Engineer: What surface does the binder cover on this target, a DUF3788 domain-containing protein from Bacteria division WOR-3?

Target: MLKKNKYQRLLDGETKPSERSILVAIGTRGTKLWKQLRAFLKVNYDFKPELHFYGIKYGWCFKYTRKNKTLCVLFPETKAFTVLVVLGKKEVAQFEEKRLSFNEDTRRLFKTAYQYHDGKWLYKRVVNNSDVKDVIALIKMKRRQKGRKVS

Starting binder, a 90-residue minibinder: QQEQQIQQQFEQVAEEADDDFDAADLSLALMMPLFAIGFDEDDEVDRKQLAYAMKKASDKSDADGADLEEERETRASFFESIIRKKQKQQ

In silico complex, binder last:
Amino acid sequence: MLKKNKYQRLLDGETKPSERSILVAIGTRGTKLWKQLRAFLKVNYDFKPELHFYGIKYGWCFKYTRKNKTLCVLFPETKAFTVLVVLGKKEVAQFEEKRLSFNEDTRRLFKTAYQYHDGKWLYKRVVNNSDVKDVIALIKMKRRQKGRKVS
Amino acid sequence: QQEQQIQQQFEQVAEEADDDFDAADLSLALMMPLFAIGFDEDDEVDRKQLAYAMKKASDKSDADGADLEEERETRASFFESIIRKKQKQQ
């Protein structure tokens, strides 16, 4: 039972999820990690979350956008959530330099992720503190935090 | 009014110069409409079409010496062709 439905996305496009229903779906541990990540994004980046339905495979997602740029996409799931971060050529090289600072699941994800011309698309599932730390590190590689130019 | 628009665009370009133009950001932003119409990254045909569009857009932008707006328009054009092909198949 737990294994079969562990990471089901919110695939009903006719039912826009509420904040409460998202937190119930991702569970107690997921909620802590979700709030940690979203607080980090709110404090450190001028990208706003937009909730949209992205089809029957990807479901309801929060796209963090600013103008014509997208920082990351959050996919609520049962008992977890996934974060899509796309690393360009510079960030791929940076990851290789720092690969041992990432947990084993993140290193495996990087190794197996498809390499497009524009970048490597990392769908990182977050289930524990180590995972959220890795996602934050990936986001920092991808984009300078607001105010970084001065600090 | 036009000078304020140009000034804001100049300040935006200067602000982003430290982070560089990132084709990955732009491609991700353009990819989301594809997901909405049923594009499936696990489908080899869909994935190859996307990979082809990214490569061709990058090659054209490099060859043209494109600025940020031209690069965005070029990528959007190639991604839109994927949408049209996908809609024809449905």

Analyst: It lies across strands bearing aromatic and aliphatic side chains, bordered by loops rich in lysine and arginine. All structures and binding changes here are computed, with no measurement to confirm them.

Engineer: With that binder as the template, is the F35T mutant better, worse or the same?

Analyst: Worse, by prediction. Phe35, in the binder's second helix, packs against target Tyr54 and Tyr58. The mutant has no reliable pose, perhaps because threonine is too small and polar to replace the ring.

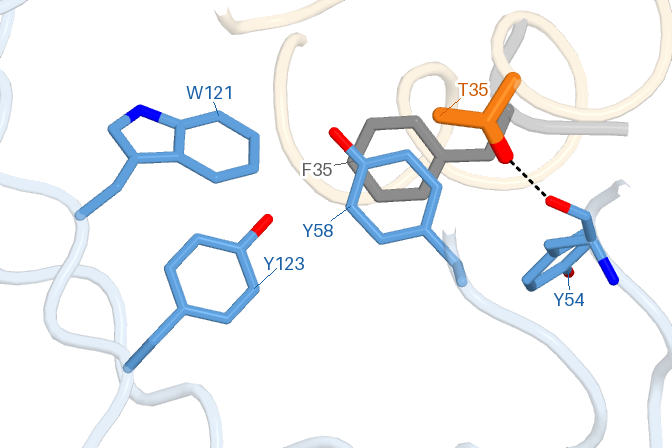
F35T, with the old side chain gray, the new one orange, and target Tyr54, Tyr58, Trp121 and Tyr123 blue. In every panel, a dashed line is a polar contact in that particular model; only those that persist from model to model count as bonds in the text.

Engineer: Is A24K an upgrade?

Analyst: No, a predicted downgrade. Ala24, in the same helix, rests on target Val86. With lysine the placement becomes uncertain; its positive charge may sit badly near target Lys142.

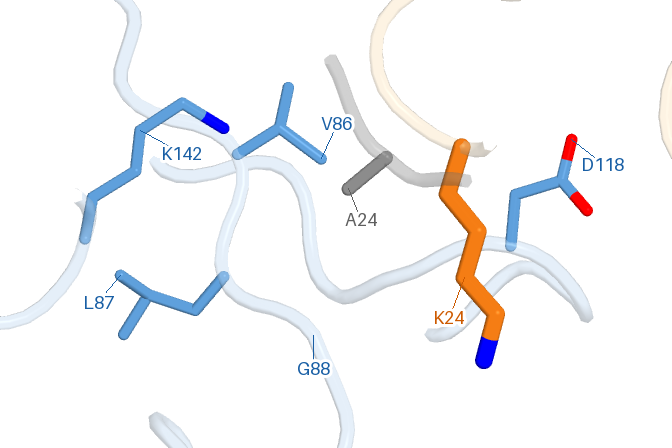
A24K beside target Val86, Gly88 and Lys142.

Engineer: True or false: A24L with M54Y strengthens binding.

Analyst: False; predicted binding is essentially unchanged, so the template stays. Leu24 touches target Val86 and adds Gly88. In the binder's third helix, Tyr54 keeps methionine's packing on target Tyr116 and Trp121 but loses Asp118.

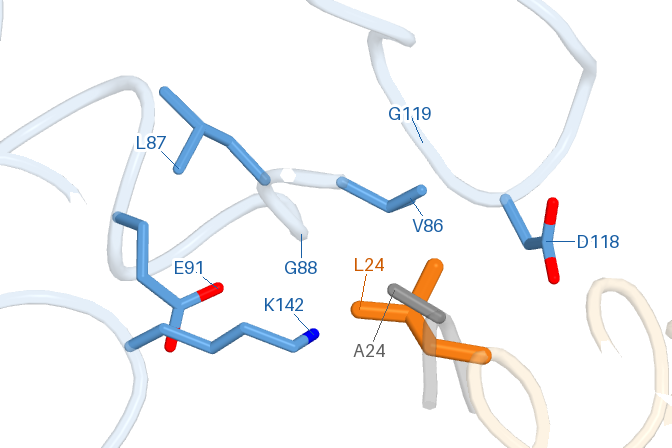
A24L beside target Val86, Gly88 and Asp118.

Engineer: Does M54Q raise, lower or preserve binding?

Analyst: It is predicted to lower it, and no dependable pose emerges. Glutamine is about as long as methionine, so its polar amide probably suits target Tyr116 and Trp121 less well.

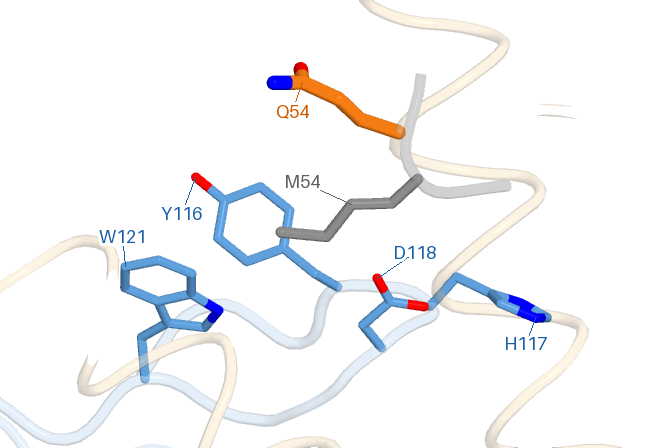
M54Q, laid onto the template's pose, with target Tyr116, Asp118 and Trp121.

Engineer: Does F39H improve recognition of the target?

Analyst: No, modelled recognition worsens. Phe39, in a binder loop, only grazes target Tyr58, which hardly explains why the histidine mutant lacks a settled pose.

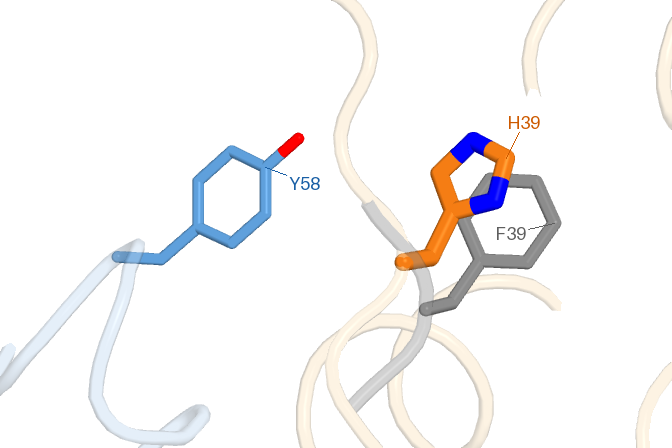
F39H beside target Tyr58.

Engineer: Is D19E with M54T better, worse or the same?

Analyst: Predicted to be worse, with the pose in doubt. Binder Asp19 has no lasting target contact, whereas Met54 lies against the target's aromatic rings. Losing that packing is a plausible cause, though the mutations are not separated.

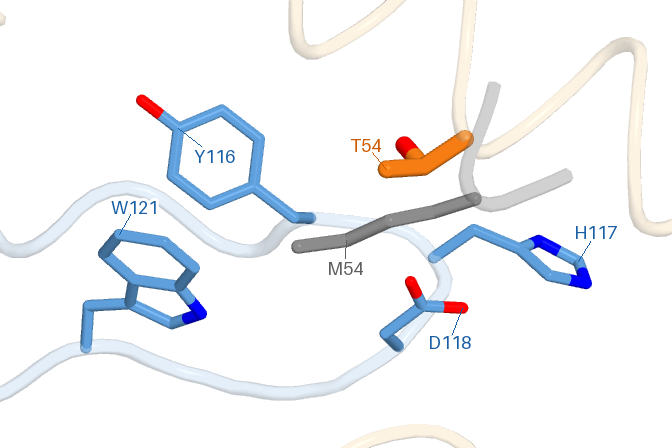
M54T beside target Tyr116, Asp118 and Trp121.

Engineer: Is L28Y with A51N an upgrade?

Analyst: Yes, a predicted upgrade, and the new template. In the second helix, Tyr28 keeps leucine's packing on target Thr70, Val73, Leu84 and Val86, loses Trp121, and hydrogen-bonds to the backbone of target Leu71 and Val86. In the third, Asn51 keeps target Tyr116, adds Tyr114 and bonds to the His117 backbone. Either mutation could be responsible.

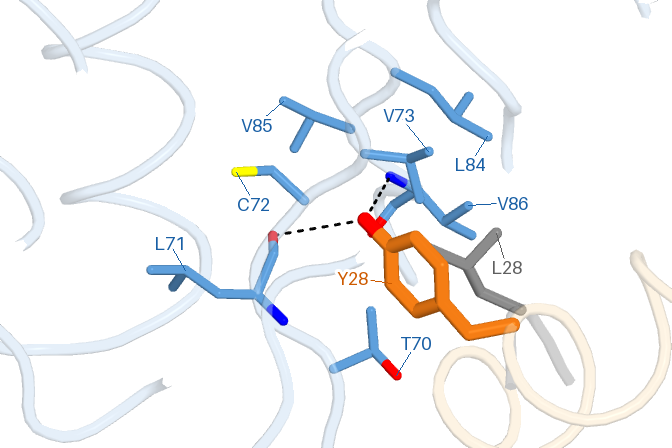
L28Y among target Thr70, Leu71, Val73, Leu84 and Val86.

Engineer: True or false: F10M with E41Y strengthens binding.

Analyst: False; computed binding weakens, with no trustworthy pose. Binder Phe10 makes no steady target contact, but Glu41, in a loop, hydrogen-bonds to target Tyr116 and Tyr123. Tyrosine may be too bulky there, or Met10 may disturb the binder's fold.

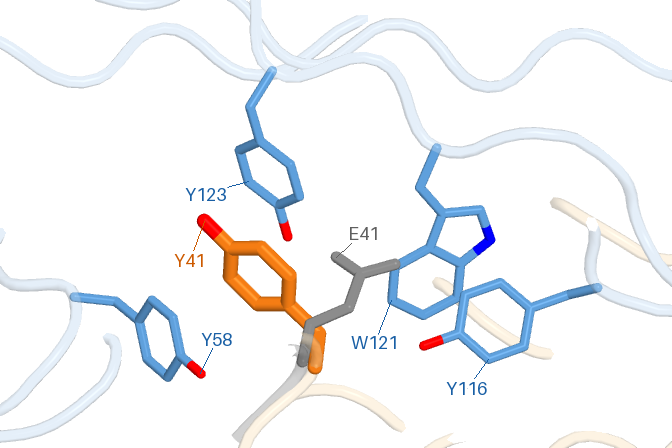
E41Y among target Tyr58, Tyr116, Trp121 and Tyr123.

Engineer: Does A36G with S58E raise, lower or preserve binding?

Analyst: It lowers predicted binding. Binder Ser58 only brushes target His117; glutamate hydrogen-bonds to it but brings negative charge near target Asp118. Position 36 makes no steady contact either way, though glycine could loosen the second helix.

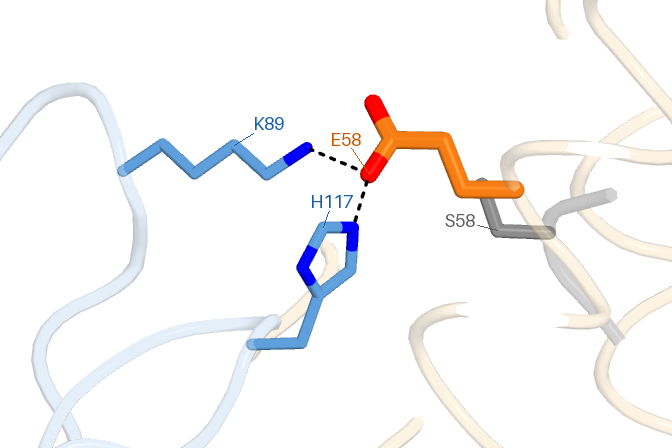
S58E beside target Lys89 and His117.

Engineer: Does A24Q with A36T improve recognition?

Analyst: No; modelled recognition is about the same, and the template stays. Gln24 adds target Gly88 to Val86, while Thr36 skims target Phe53, Tyr54 and Gly55. With leucine and glutamine both tolerated at 24, lysine's trouble looks more like charge than size.

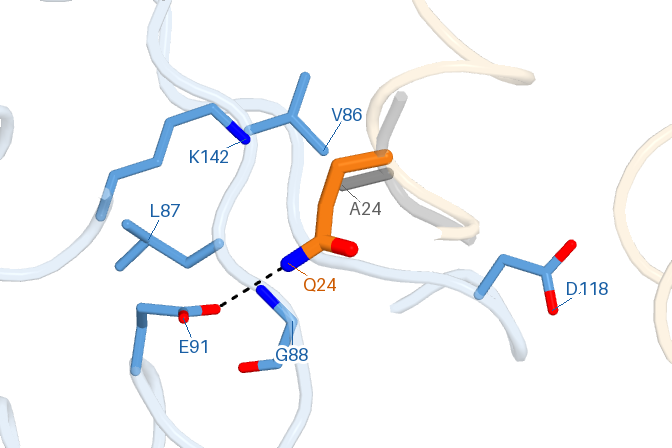
A24Q beside target Val86, Gly88 and Lys142.

Engineer: Is Y28F with A29M better, worse or the same?

Analyst: About the same by prediction, so neither is kept. Phe28 retains tyrosine's packing without its hydrogen bonds, Met29 reaches target Asn68 and Lys69, and the pose shifts. Either those bonds matter little or the new contacts compensate.

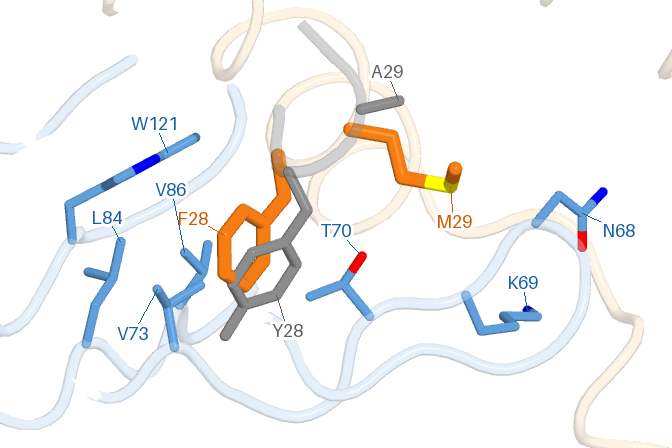
Y28F and A29M with target Asn68, Lys69, Thr70, Val73, Leu84 and Val86.

Engineer: Is M32E an upgrade?

Analyst: Yes, a predicted upgrade, and it joins the template. Glu32, in the second helix, packs on target His52 and Tyr54 as methionine does, and adds a hydrogen bond to His52. That polar partner probably rewards the carboxylate.

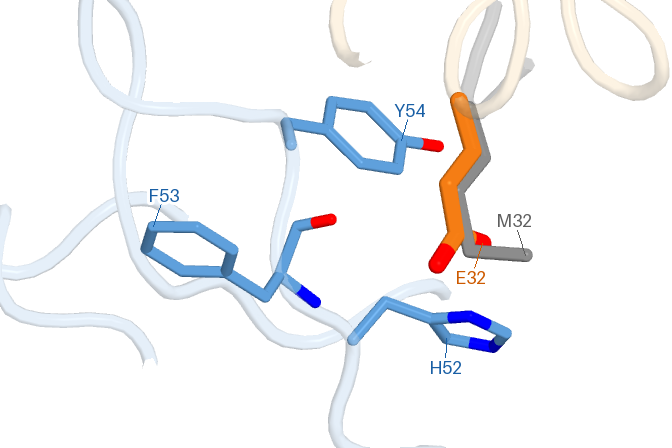
M32E beside target His52, Phe53 and Tyr54.

Engineer: True or false: D25V with M31W strengthens binding.

Analyst: False; predicted binding is far weaker, without a credible pose. Valine cannot make binder Asp25's salt bridge to target Arg143, and tryptophan may crowd the space Met31 fills against target Tyr54, Leu84 and Trp121. Either could do the damage.

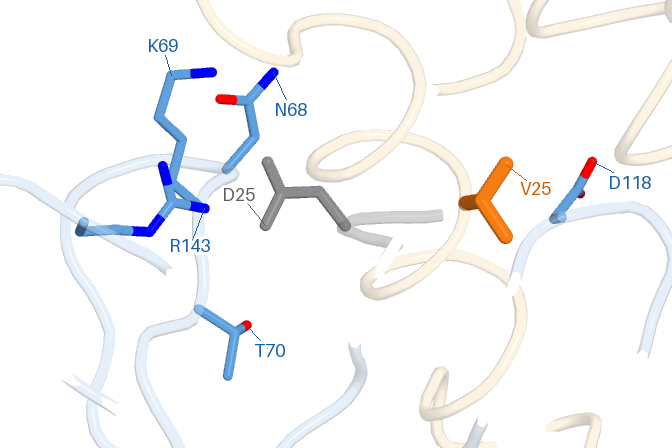
D25V, laid onto the template's pose, with target Lys69, Thr70 and Arg143.

Engineer: Does R75Q raise, lower or preserve binding?

Analyst: It is expected to lower it. Arg75, in the binder's fourth helix, forms a salt bridge with target Asp118. Neutral glutamine holds no steady contact, suggesting that the charge pair matters.

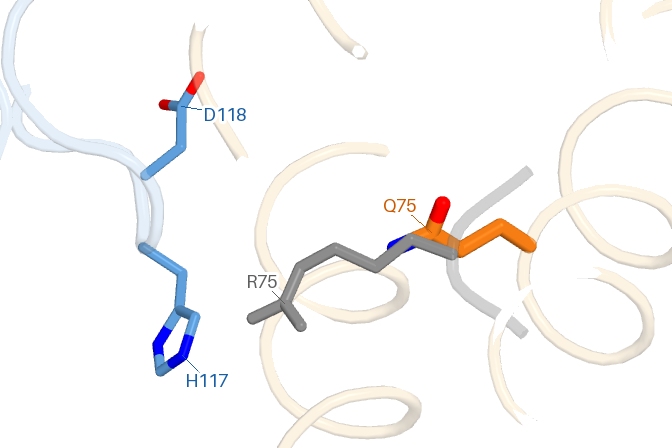
R75Q beside target His117 and Asp118.

Engineer: Does V13I with F21L improve recognition?

Analyst: Yes, modelled recognition improves greatly, making this the template. Leu21, in a binder loop, packs on target Asn68 and Lys69, where phenylalanine has no steady contact. The pose shifts, and binder Asp25 gains a salt bridge to target Lys142. Position 13 has no lasting target contact with either residue, but could act through the fold, so the credit cannot be assigned.

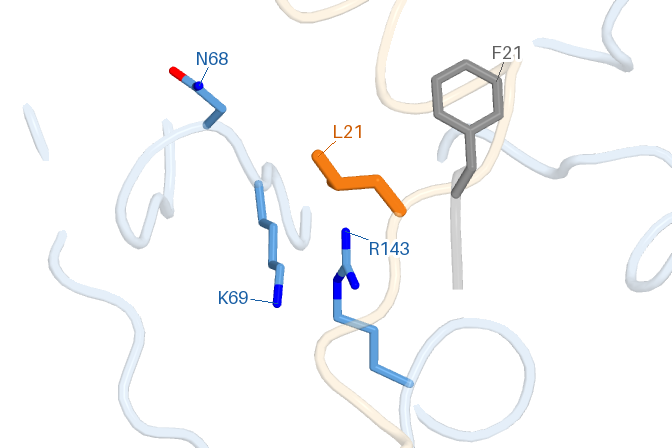
F21L, with the old binder laid onto the new pose, beside target Asn68, Lys69 and Arg143.

Engineer: Is Y28Q with E41Q better, worse or the same?

Analyst: Better, by prediction, and both enter the template. Gln28 keeps target Thr70 and Val86 but gives up Val73, Leu84 and Trp121. Gln41 preserves glutamate's hydrogen bonds to target Tyr116 and Tyr123 without the charge, which may be easier to bury. The contacts do not clearly explain the gain.

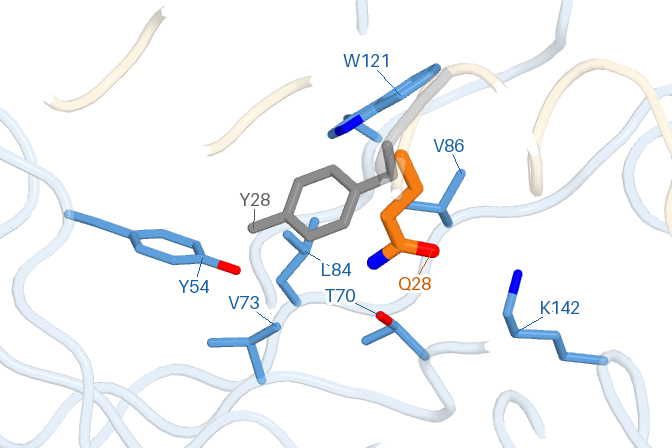
Y28Q among target Thr70, Val73, Leu84, Val86 and Trp121.

Engineer: Is F35I with A36Q an upgrade?

Analyst: No, a large predicted downgrade. Ile35 still touches target Tyr54 and Tyr58, and Gln36 adds a hydrogen bond to the target's Phe53 backbone, so these contacts do not explain the drop. As with threonine, the missing ring is a suspect, but Gln36 could also contribute.

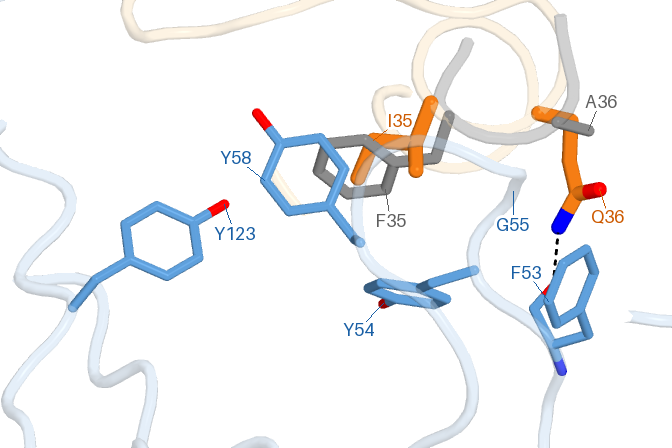
F35I and A36Q with target Phe53, Tyr54, Gly55 and Tyr58.

Engineer: Which design is best overall?

Analyst: The Y28Q and E41Q mutant, predicted to bind far better than the start, with a confidently modelled interface. Relative to the start, it carries V13I, F21L, L28Q, M32E, E41Q and A51N.

Final binder: QQEQQIQQQFEQIAEEADDDLDAADLSQALMEPLFAIGFDQDDEVDRKQLNYAMKKASDKSDADGADLEEERETRASFFESIIRKKQKQQ

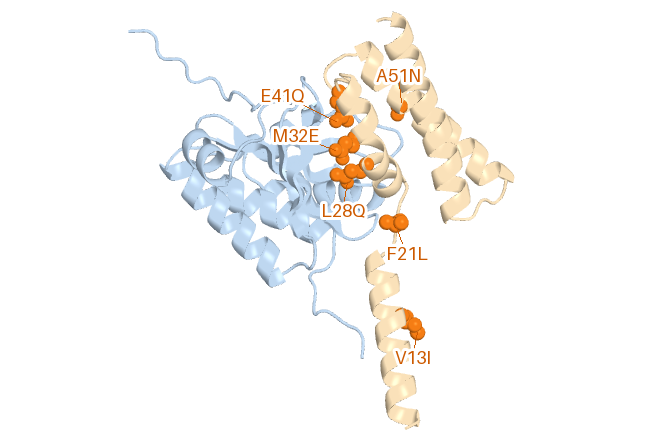
The final complex, with the target pale blue, the binder pale orange and side chains that differ from the start as orange spheres.

Engineer: What does this target want from a binder?

Analyst: The predictions favor nonpolar packing on its aromatic residues: binder Phe35 against target Tyr54 and Tyr58, and Met54 against target Tyr116 and Trp121. Around these they favor matched charges: binder Asp25 with target Lys142 and Arg143, Arg75 with target Asp118, and Glu32 with target His52 and, in the final model, Lys63.

Binder Gln41 and Asn51 supply hydrogen bonds around target Tyr116, while Gln28, Leu21 and Ile13 complete the favored set, though each of these arrives in a pair. Position 28 accepts quite varied side chains.

On the binder, the predictions argue against lysine at 24, histidine at 39, glutamine at 54 or 75, and giving up the ring at 35. On paired evidence only, they also discourage valine at 25, tryptophan at 31, tyrosine at 41, threonine at 54 and glutamate at 58.